Substitutions in a minibinder against a Peribacillus NAD(P)H-binding protein

The target is an NAD(P)H-binding protein from Peribacillus, and the sequence used here may represent a single domain of it. The binding site consists of a β-strand available for backbone pairing, a largely hydrophobic surface extending over the neighboring strands, and the helices and loops around them.

Target sequence: MDKAVDNMKAIIFTAGPRPKTGPDKTTAVDKNRAIKLIDASKMKGINLFVMISSDGSDNPQQAQETLRHYLEAKHDADEHLKASGMTYTIVRQ

Starting minibinder, 66 residues: MEIFVAEDGSVRVRVSDVIRVRARVDDLDNFDIVLLGDEPVDLDELRRYLRRTFRLVRRILRRELN

This is the structural model for those sequences.
Amino acid sequence: MDKAVDNMKAIIFTAGPRPKTGPDKTTAVDKNRAIKLIDASKMKGINLFVMISSDGSDNPQQAQETLRHYLEAKHDADEHLKASGMTYTIVRQ
Amino acid sequence: MEIFVAEDGSVRVRVSDVIRVRARVDDLDNFDIVLLGDEPVDLDELRRYLRRTFRLVRRILRRELN
Repeated sequence: MDKAVDNMKAIIFTAGPRPKTGPDKTTAVDKNRAIKLIDASKMKGINLFVMISSDGSDNPQQAQETLRHYLEAKHDADEHLKASGMTYTIVRQ
Repeated sequence: MEIFVAEDGSVRVRVSDVIRVRARVDDLDNFDIVLLGDEPVDLDELRRYLRRTFRLVRRILRRELN
């Protein structure tokens, strides 16, 4: 099906570099938003989903304790995207 | 934040419930910030963040869609 009906070429998600906002509050909200957006994108047949993630999100257990919760949330969202079946790119920076 | 790139070249960004951004995919250096709420916003910090974000977005789109 032609995606012109959806009027969307790509979706890019970033939670920004905000560790000072508290990991248990902002981090959980950002993770849940990412997951909802991934699911919605899959339902709409979006051609490309790009996750802007963080350096270390592929192995959060090696992070400092203060960053681990944040990187675990990023990892969980990254893994949800990988499992979605969509064409994706994950940028870790 | 969520960035939506449409087939017609429009770009919309949801920064928060009350901060939105509009731009053109071929002119990401010039974007409009739309404030939907009354709380104060540090526009200089937001503009710097958006410029960094849009530089990355431009690189991604050139690589992935061209």

All structures and binding outcomes described here are predictions from modeled complexes, and none has been measured.

In the starting design, the binder's first strand pairs with the target through backbone hydrogen bonds, which join binder Met1, Ile3 and Val5 to the target segment from Lys9 to Thr14. Between them, binder Glu2 and Phe4 lie against target Phe13, Ile11 and Leu37. The binder's helix covers a surface running from target Pro17 past Ile52 and Val50 to Leu48. Each mutant is built on and compared with the current lead, the best design so far, which is initially the starting design.

Mutant 1. The substitution p.Val5Ile enlarges a first-strand residue that forms backbone hydrogen bonds with target Lys9 and Ala10 and rests against Ala10. The model predicts essentially unaltered binding, and the substitution is not retained. Ile5 keeps the backbone bonds but leans on target Ile12, while the salt bridge to target Arg33 passes from binder Asp17 to Glu2. Both β-branched side chains appear to suit this strand position.

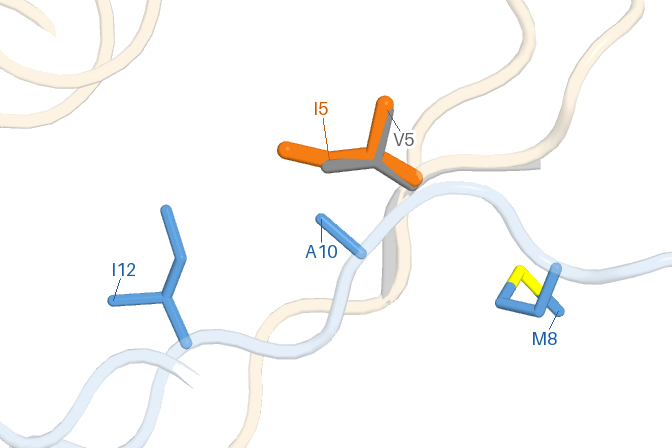
Binder p.Val5Ile, with the old side chain in gray, the new one in orange, and target Met8, Ala10 and Ile12 in blue. Here and below, any dashes link polar atoms that lie close in one sampled model; the description keeps to bonds found in a majority of the models.

Mutant 2. In the binder helix, p.Tyr49Leu replaces an aromatic residue that lies against target Pro17. When it is introduced, the predicted complex is about as tight as before, and Tyr49 stays. Leu49 still meets Pro17, and binder Glu2 gains a salt bridge to target Arg33. At this stage, an aliphatic side chain seems to cover the proline about as well as a ring does.

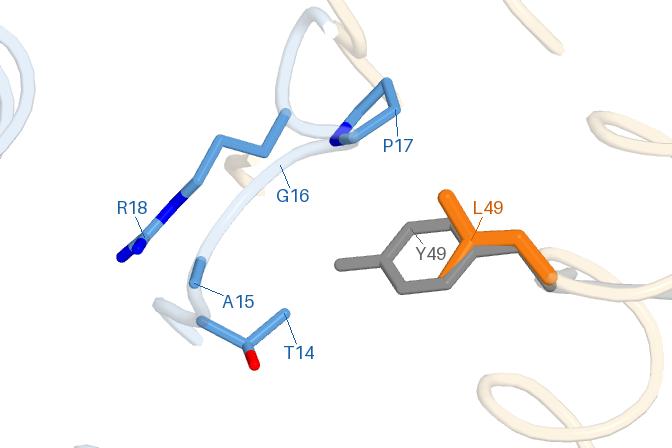
Binder p.Tyr49Leu beside the target segment from Thr14 to Arg18.

Mutant 3. Further along the helix, p.Leu56Phe alters a residue in contact with target Ile52. The predicted verdict is a loss, and the current lead stands. The model cannot place this mutant on the target reliably, so its contacts are unknown. One possibility is that the larger, rigid ring does not fit between the helix and the target sheet.

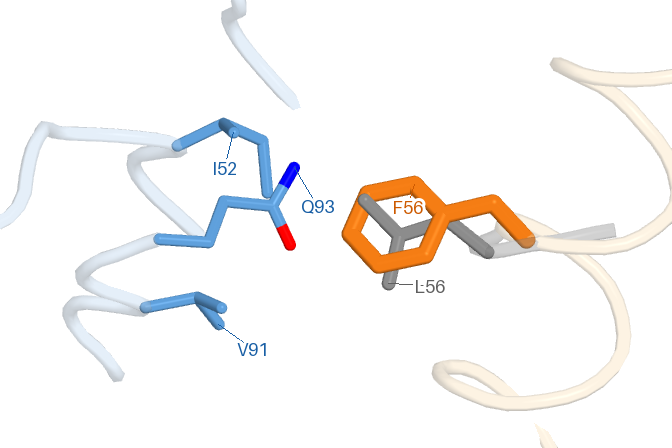
Binder p.Leu56Phe with target Ile52, Val91 and Gln93.

Mutant 4. The substitution p.Leu61Arg changes a helix residue that only grazes target Ala10 and Ile12. The model predicts impaired binding, and Leu61 is kept. No dependable binding arrangement emerges. Arginine may bring an uncompensated charge into nonpolar surroundings, or it may disturb the binder's own packing.

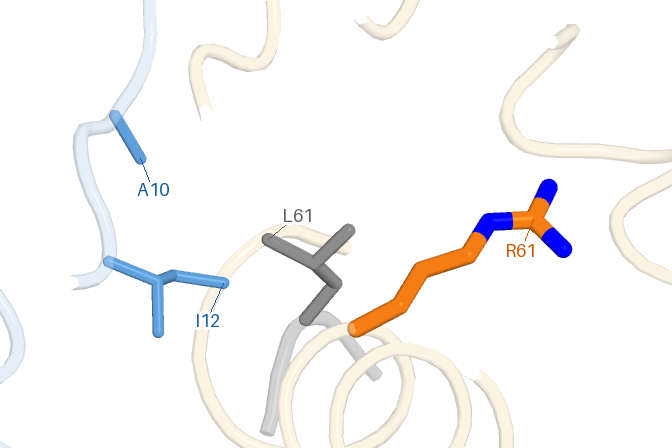
Binder p.Leu61Arg with target Ala10 and Ile12.

Mutant 5. In the first strand, p.Ile3Tyr replaces a residue that engages target Ile12 through both backbone and side chain. With this substitution, the modeled complex is neither clearly tighter nor weaker, and the current lead is unchanged. Tyr3 preserves both interactions and also reaches target Thr14. Binder Met1 gains contact with target Gly16 and Pro17, and binder Glu2 takes over from Asp17 as the partner of target Arg33. The added contacts bring no evident advantage.

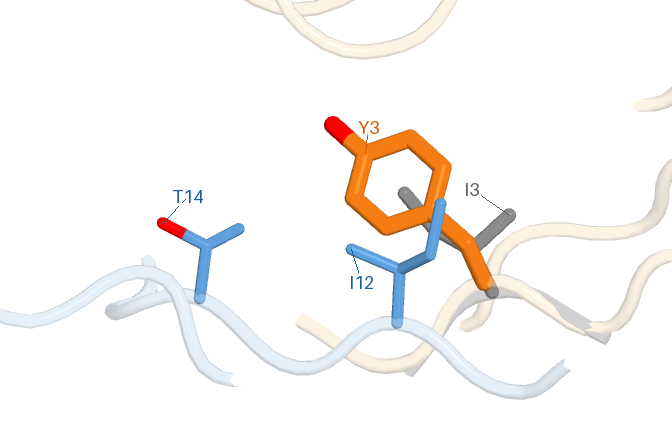
Binder p.Ile3Tyr with target Ile12 and Thr14.

Mutant 6. The substitution p.Glu2Tyr replaces a first-strand glutamate lying against target Phe13 and Leu37. The computed verdict is neutral, and Glu2 stays. Tyr2 touches the same residues, but the binder shifts on the target. Binder Met1, Phe4 and Val15 gain contact with target Gly16, Ile46 and Pro17, respectively, while Phe4 leaves Leu37. Target Arg33 loses both its salt bridge to binder Asp17 and its unfavorable proximity to binder Arg14. These changes plausibly cancel out.

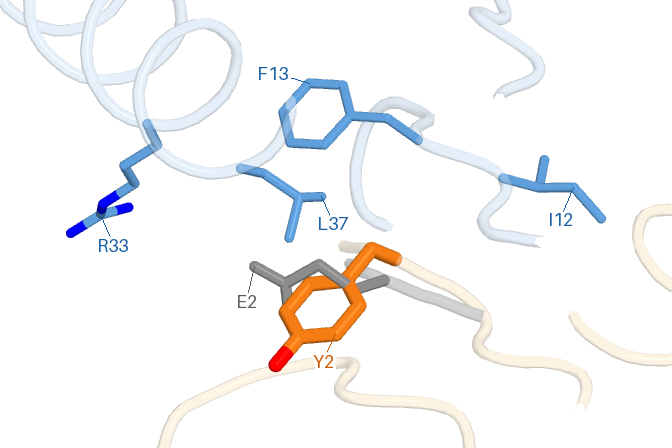
Binder p.Glu2Tyr with target Ile12, Phe13, Arg33 and Leu37.

Mutant 7. In the loop after the first strand, p.Glu7Tyr replaces a residue that contacts target Asn7 and Lys9 and forms a backbone hydrogen bond with Asn7. The model predicts improved binding, and this mutant becomes the current lead. Tyr7 gives up the backbone bond but spreads across target Asn7, Met8 and Lys9 and hydrogen-bonds to target Asn47. Binder Phe4 also gains contact with target Ala4 and Val5. The broad ring probably seats this end of the strand more fully. The salt bridge to target Arg33 again moves from binder Asp17 to Glu2, but that also happens in neutral mutants and is unlikely to explain the gain.

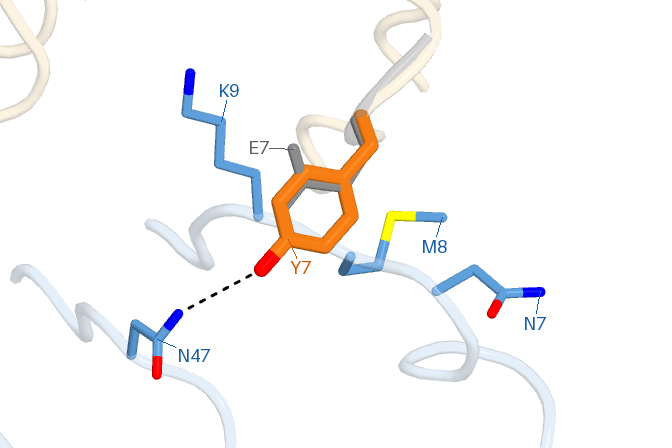
Binder p.Glu7Tyr with target Asn7, Met8, Lys9 and Asn47.

Mutant 8. In the binder's fourth strand, p.Val34Asp alters a residue with no persistent target contact. When it is introduced, the predicted complex is weaker, and the current lead stands. Asp34 does not engage the target either, so contacts do not explain the result. Aspartate is generally less suited to strands than valine, which may matter in this sequence context.

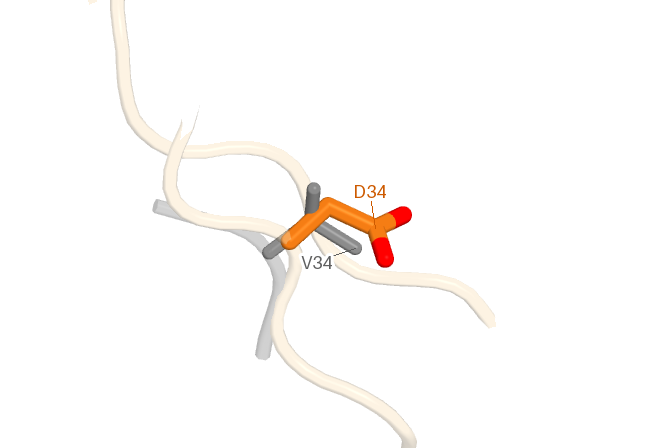
Binder p.Val34Asp, with no target residue near enough to be drawn.

Mutant 9. The combination p.Val18Asn + p.Val34Asp pairs the same strand substitution with one in a binder loop, where Val18 also lacks persistent target contact. The predicted verdict is a gain, and both substitutions enter the current lead. Neither new residue engages the target, but the interface changes around the target loop containing Pro17. Binder Met1 and Val15 now touch Pro17, and binder Tyr49 hydrogen-bonds to the backbone of target Ala15. Tyr49 leaves target Arg18 and Pro19, and binder Glu45 also leaves Pro19. Because Asp34 alone is unfavorable, Asn18 makes the difference in this background, perhaps by adjusting the binder's conformation. Asn18 is not tested alone, so whether it needs Asp34 is unknown.

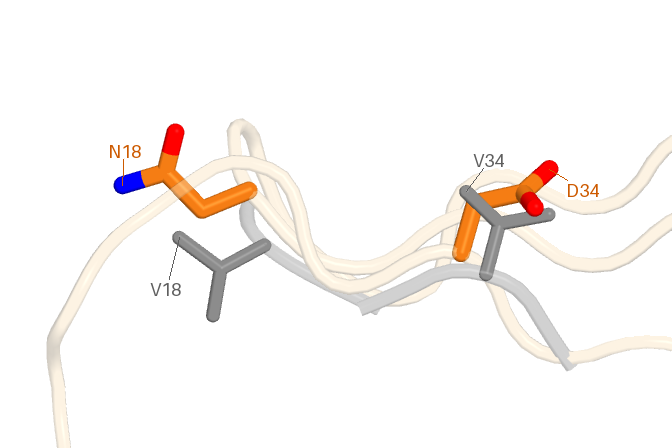
Binder p.Val18Asn + p.Val34Asp, with no target residue within drawing distance.

Mutant 10. Near the end of the helix, p.Glu64Tyr replaces a residue that rests on target Leu48 and hydrogen-bonds to target Thr89. The model predicts severely impaired binding, and Glu64 is retained. Tyr64 touches Thr89 but loses the hydrogen bond and the Leu48 contact. Binder Ile60 and Leu65 gain contact with target Ile12 and Ala10, respectively, while binder Met1 leaves target Pro17. Glutamate may provide a polar anchor for the helix that the bulkier ring cannot reproduce.

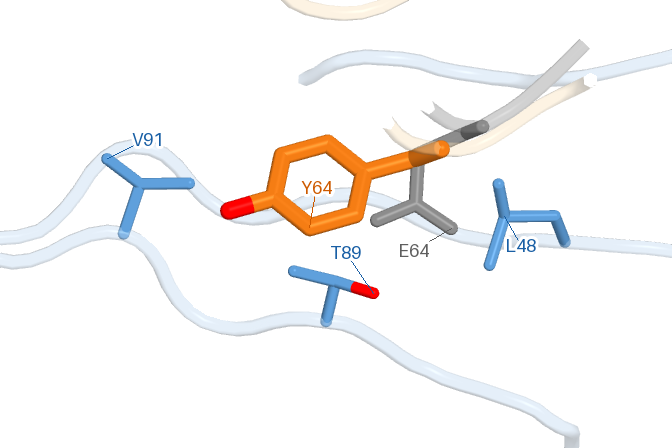
Binder p.Glu64Tyr with target Leu48, Thr89 and Val91.

Mutant 11. The substitution p.Asp32Glu adds one methylene group to a fourth-strand residue that has no stable contact with the target. When it is introduced, the complex is predicted to be much weaker, and Asp32 stays. The model finds no reliable placement for the binder, leaving no contacts to interpret. Since the charge is unchanged, the binder's fold may depend on the shorter geometry of aspartate.

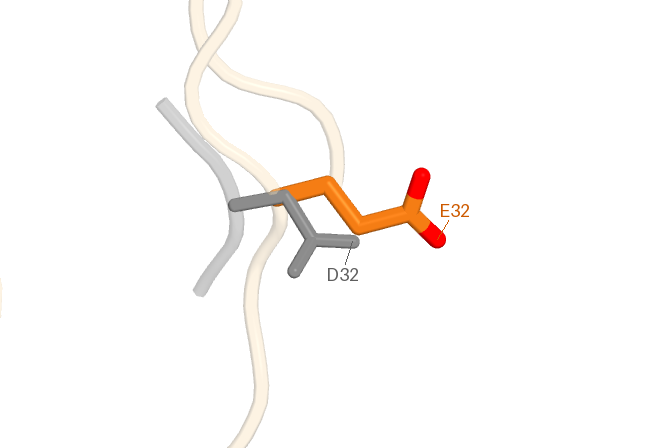
Binder p.Asp32Glu, with no target residue close enough to appear.

Mutant 12. The combination p.Ser16Asp + p.Glu64Tyr changes a second-strand serine without stable target contact, together with the glutamate that meets target Leu48 and Thr89. The computed verdict is a loss, and neither substitution is kept. Asp16 does not engage the target, and Tyr64 again touches Thr89 without the hydrogen bond or the Leu48 contact. Binder Ile60 moves from target Ile52 to Ile12, and binder Met1 leaves target Pro17. The loss is less severe than with Tyr64 alone, which suggests some compensation by Asp16, although the contacts do not show how.

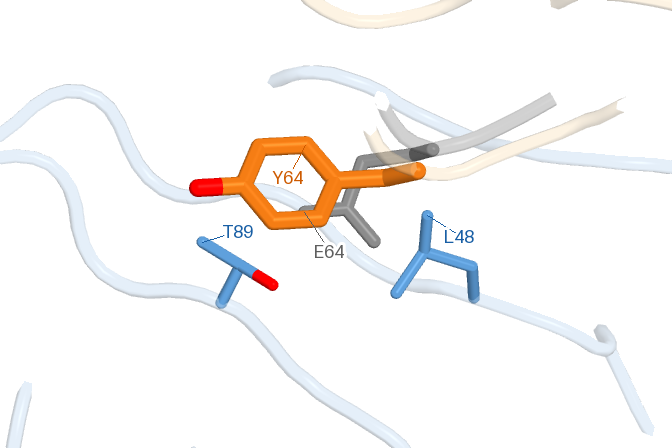
The p.Glu64Tyr substitution of mutant 12 with target Leu48 and Thr89.

Mutant 13. In a binder loop, p.Leu36Ile exchanges a residue with no lasting target contact for its isomer. The model predicts greatly impaired binding, and the current lead stands. Ile36 likewise makes no lasting contact. Elsewhere, binder Tyr7 gains a backbone hydrogen bond with target Asn7, but binder Tyr49 loses its bond to the backbone of target Gly16. Binder Met1 and Ile60 also separate from target Pro17 and Ile52, respectively. Branching closer to the backbone may reshape the loop and indirectly displace other parts of the interface.

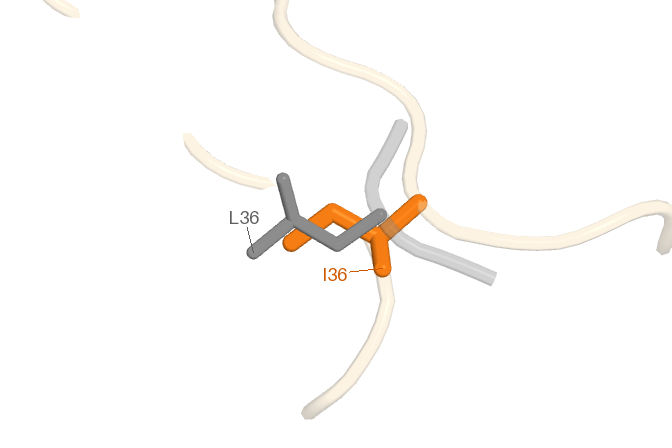
Binder p.Leu36Ile, with no target residue near enough to be shown.

Mutant 14. The substitution p.Ile3Trp returns to the first-strand residue that pairs with and lies against target Ile12. With tryptophan in place, the predicted complex is far weaker, and Ile3 is retained. The binder's position on the target becomes uncertain. Tyrosine is tolerated here in the starting design, so an aromatic ring as such is unlikely to be the problem. The larger indole may exceed the available space, although the two substitutions are tested in different backgrounds.

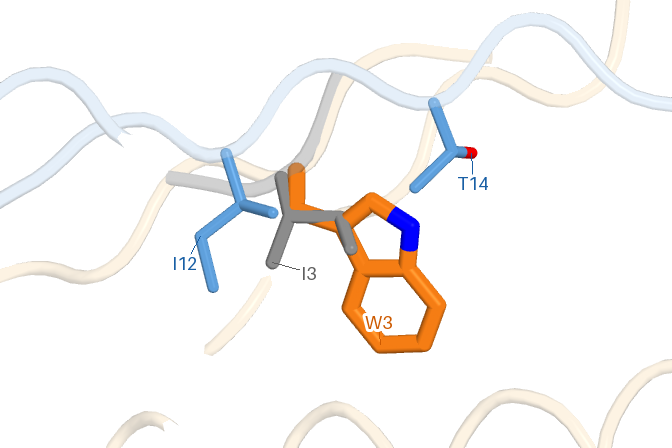
Binder p.Ile3Trp with target Ile12 and Thr14.

Mutant 15. The combination p.Asp32Glu + p.Glu64Tyr alters both the aspartate that lacks stable target contact and the glutamate that meets target Leu48 and Thr89. The predicted verdict is a large loss, and the current lead is unchanged. No trustworthy complex is obtained. Each substitution is strongly unfavorable alone, and there is no sign that either rescues the other.

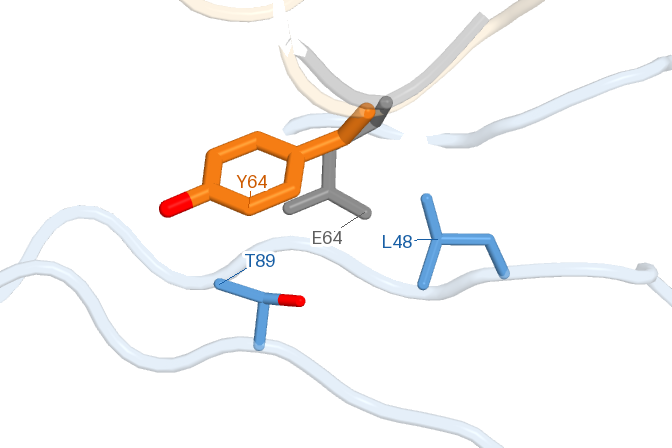
The p.Glu64Tyr substitution of mutant 15 with target Leu48 and Thr89.

Mutant 16. In the fourth strand, p.Leu35Pro replaces another residue without persistent target contact. The model predicts improved binding, and this mutant becomes the current lead. Pro35 does not engage the target, and the only contact change is the loss of a hydrogen bond from binder Arg12 to the backbone of target Ala4, which does not explain the gain. Proline often disrupts strands, but here, next to a loop, its restricted backbone may favor a conformation suited to binding.

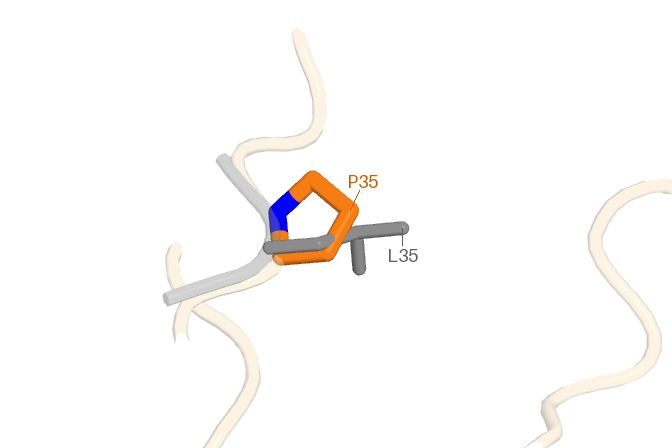
Binder p.Leu35Pro, with no target residue close enough to be drawn.

Mutant 17. The substitution p.Tyr7Trp enlarges the loop residue that covers target Asn7, Met8 and Lys9 and hydrogen-bonds to target Asn47. When it is introduced, the predicted strength of the complex is about the same, and Tyr7 stays. Trp7 covers the same residues without the bond to Asn47. This suggests that aromatic packing matters more at this position than that particular hydrogen bond.

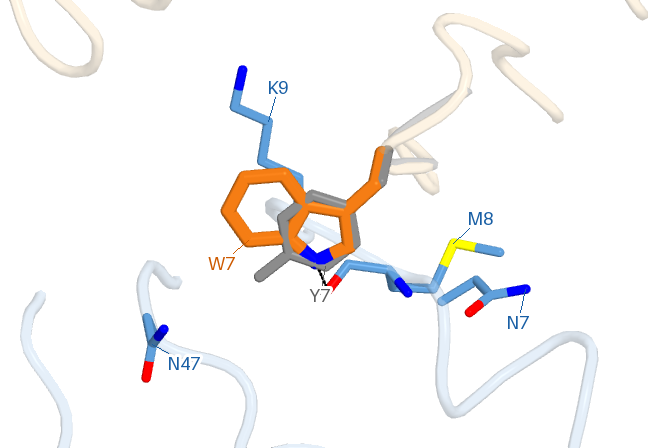
Binder p.Tyr7Trp with target Asn7, Met8, Lys9 and Asn47.

The best design overall is mutant 16, which carries p.Glu7Tyr + p.Val18Asn + p.Val34Asp + p.Leu35Pro. It is predicted to bind far better than the starting design, and its interface is modeled with confidence.

Final sequence: MEIFVAYDGSVRVRVSDNIRVRARVDDLDNFDIDPLGDEPVDLDELRRYLRRTFRLVRRILRRELN

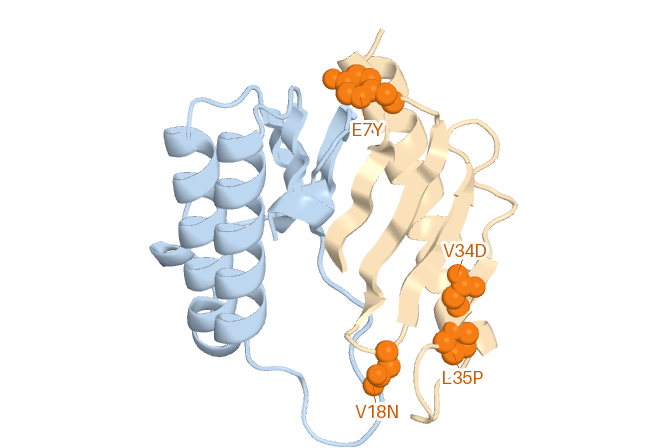
The whole final complex, with the target in pale blue, the binder in pale orange, and side chains that differ from the starting design as orange spheres.

Taken together, the predictions favor a binder whose first strand pairs with the target segment from Lys9 to Thr14 through the backbone at positions 1, 3 and 5. Valine or isoleucine suits position 5, and isoleucine or tyrosine suits position 3, at least in the starting background. In the final model, binder Phe4 occupies a hydrophobic patch formed by target Ala4, Val5, Met8, Ile11 and Leu37, while binder Glu2 lies on target Phe13 and forms a salt bridge with target Arg33. The clearest predicted gain at the interface itself comes from an aromatic residue at binder position 7, covering target Asn7, Met8 and Lys9.

Along the helix, the favored design places aliphatic Leu56, Val57, Ile60 and Leu65 against target Ile12, Leu48, Val50, Ile52 and Val91. Polar interactions flank this surface. At one end, binder Glu64 hydrogen-bonds to target Thr89. At the other, binder Glu45 pairs with target Lys20, and binder Tyr49 bonds to the backbone of target Ala15 and Gly16, although leucine is tolerated at position 49 in the starting design.

The predictions disfavor tryptophan at binder position 3, phenylalanine at 56, arginine at 61 and tyrosine at 64. Away from the interface, they favor Pro35 and the pairing of Asn18 with Asp34, but not Asp34 alone. They also favor keeping Asp32 and Leu36, where even conservative substitutions cause large predicted losses in binding.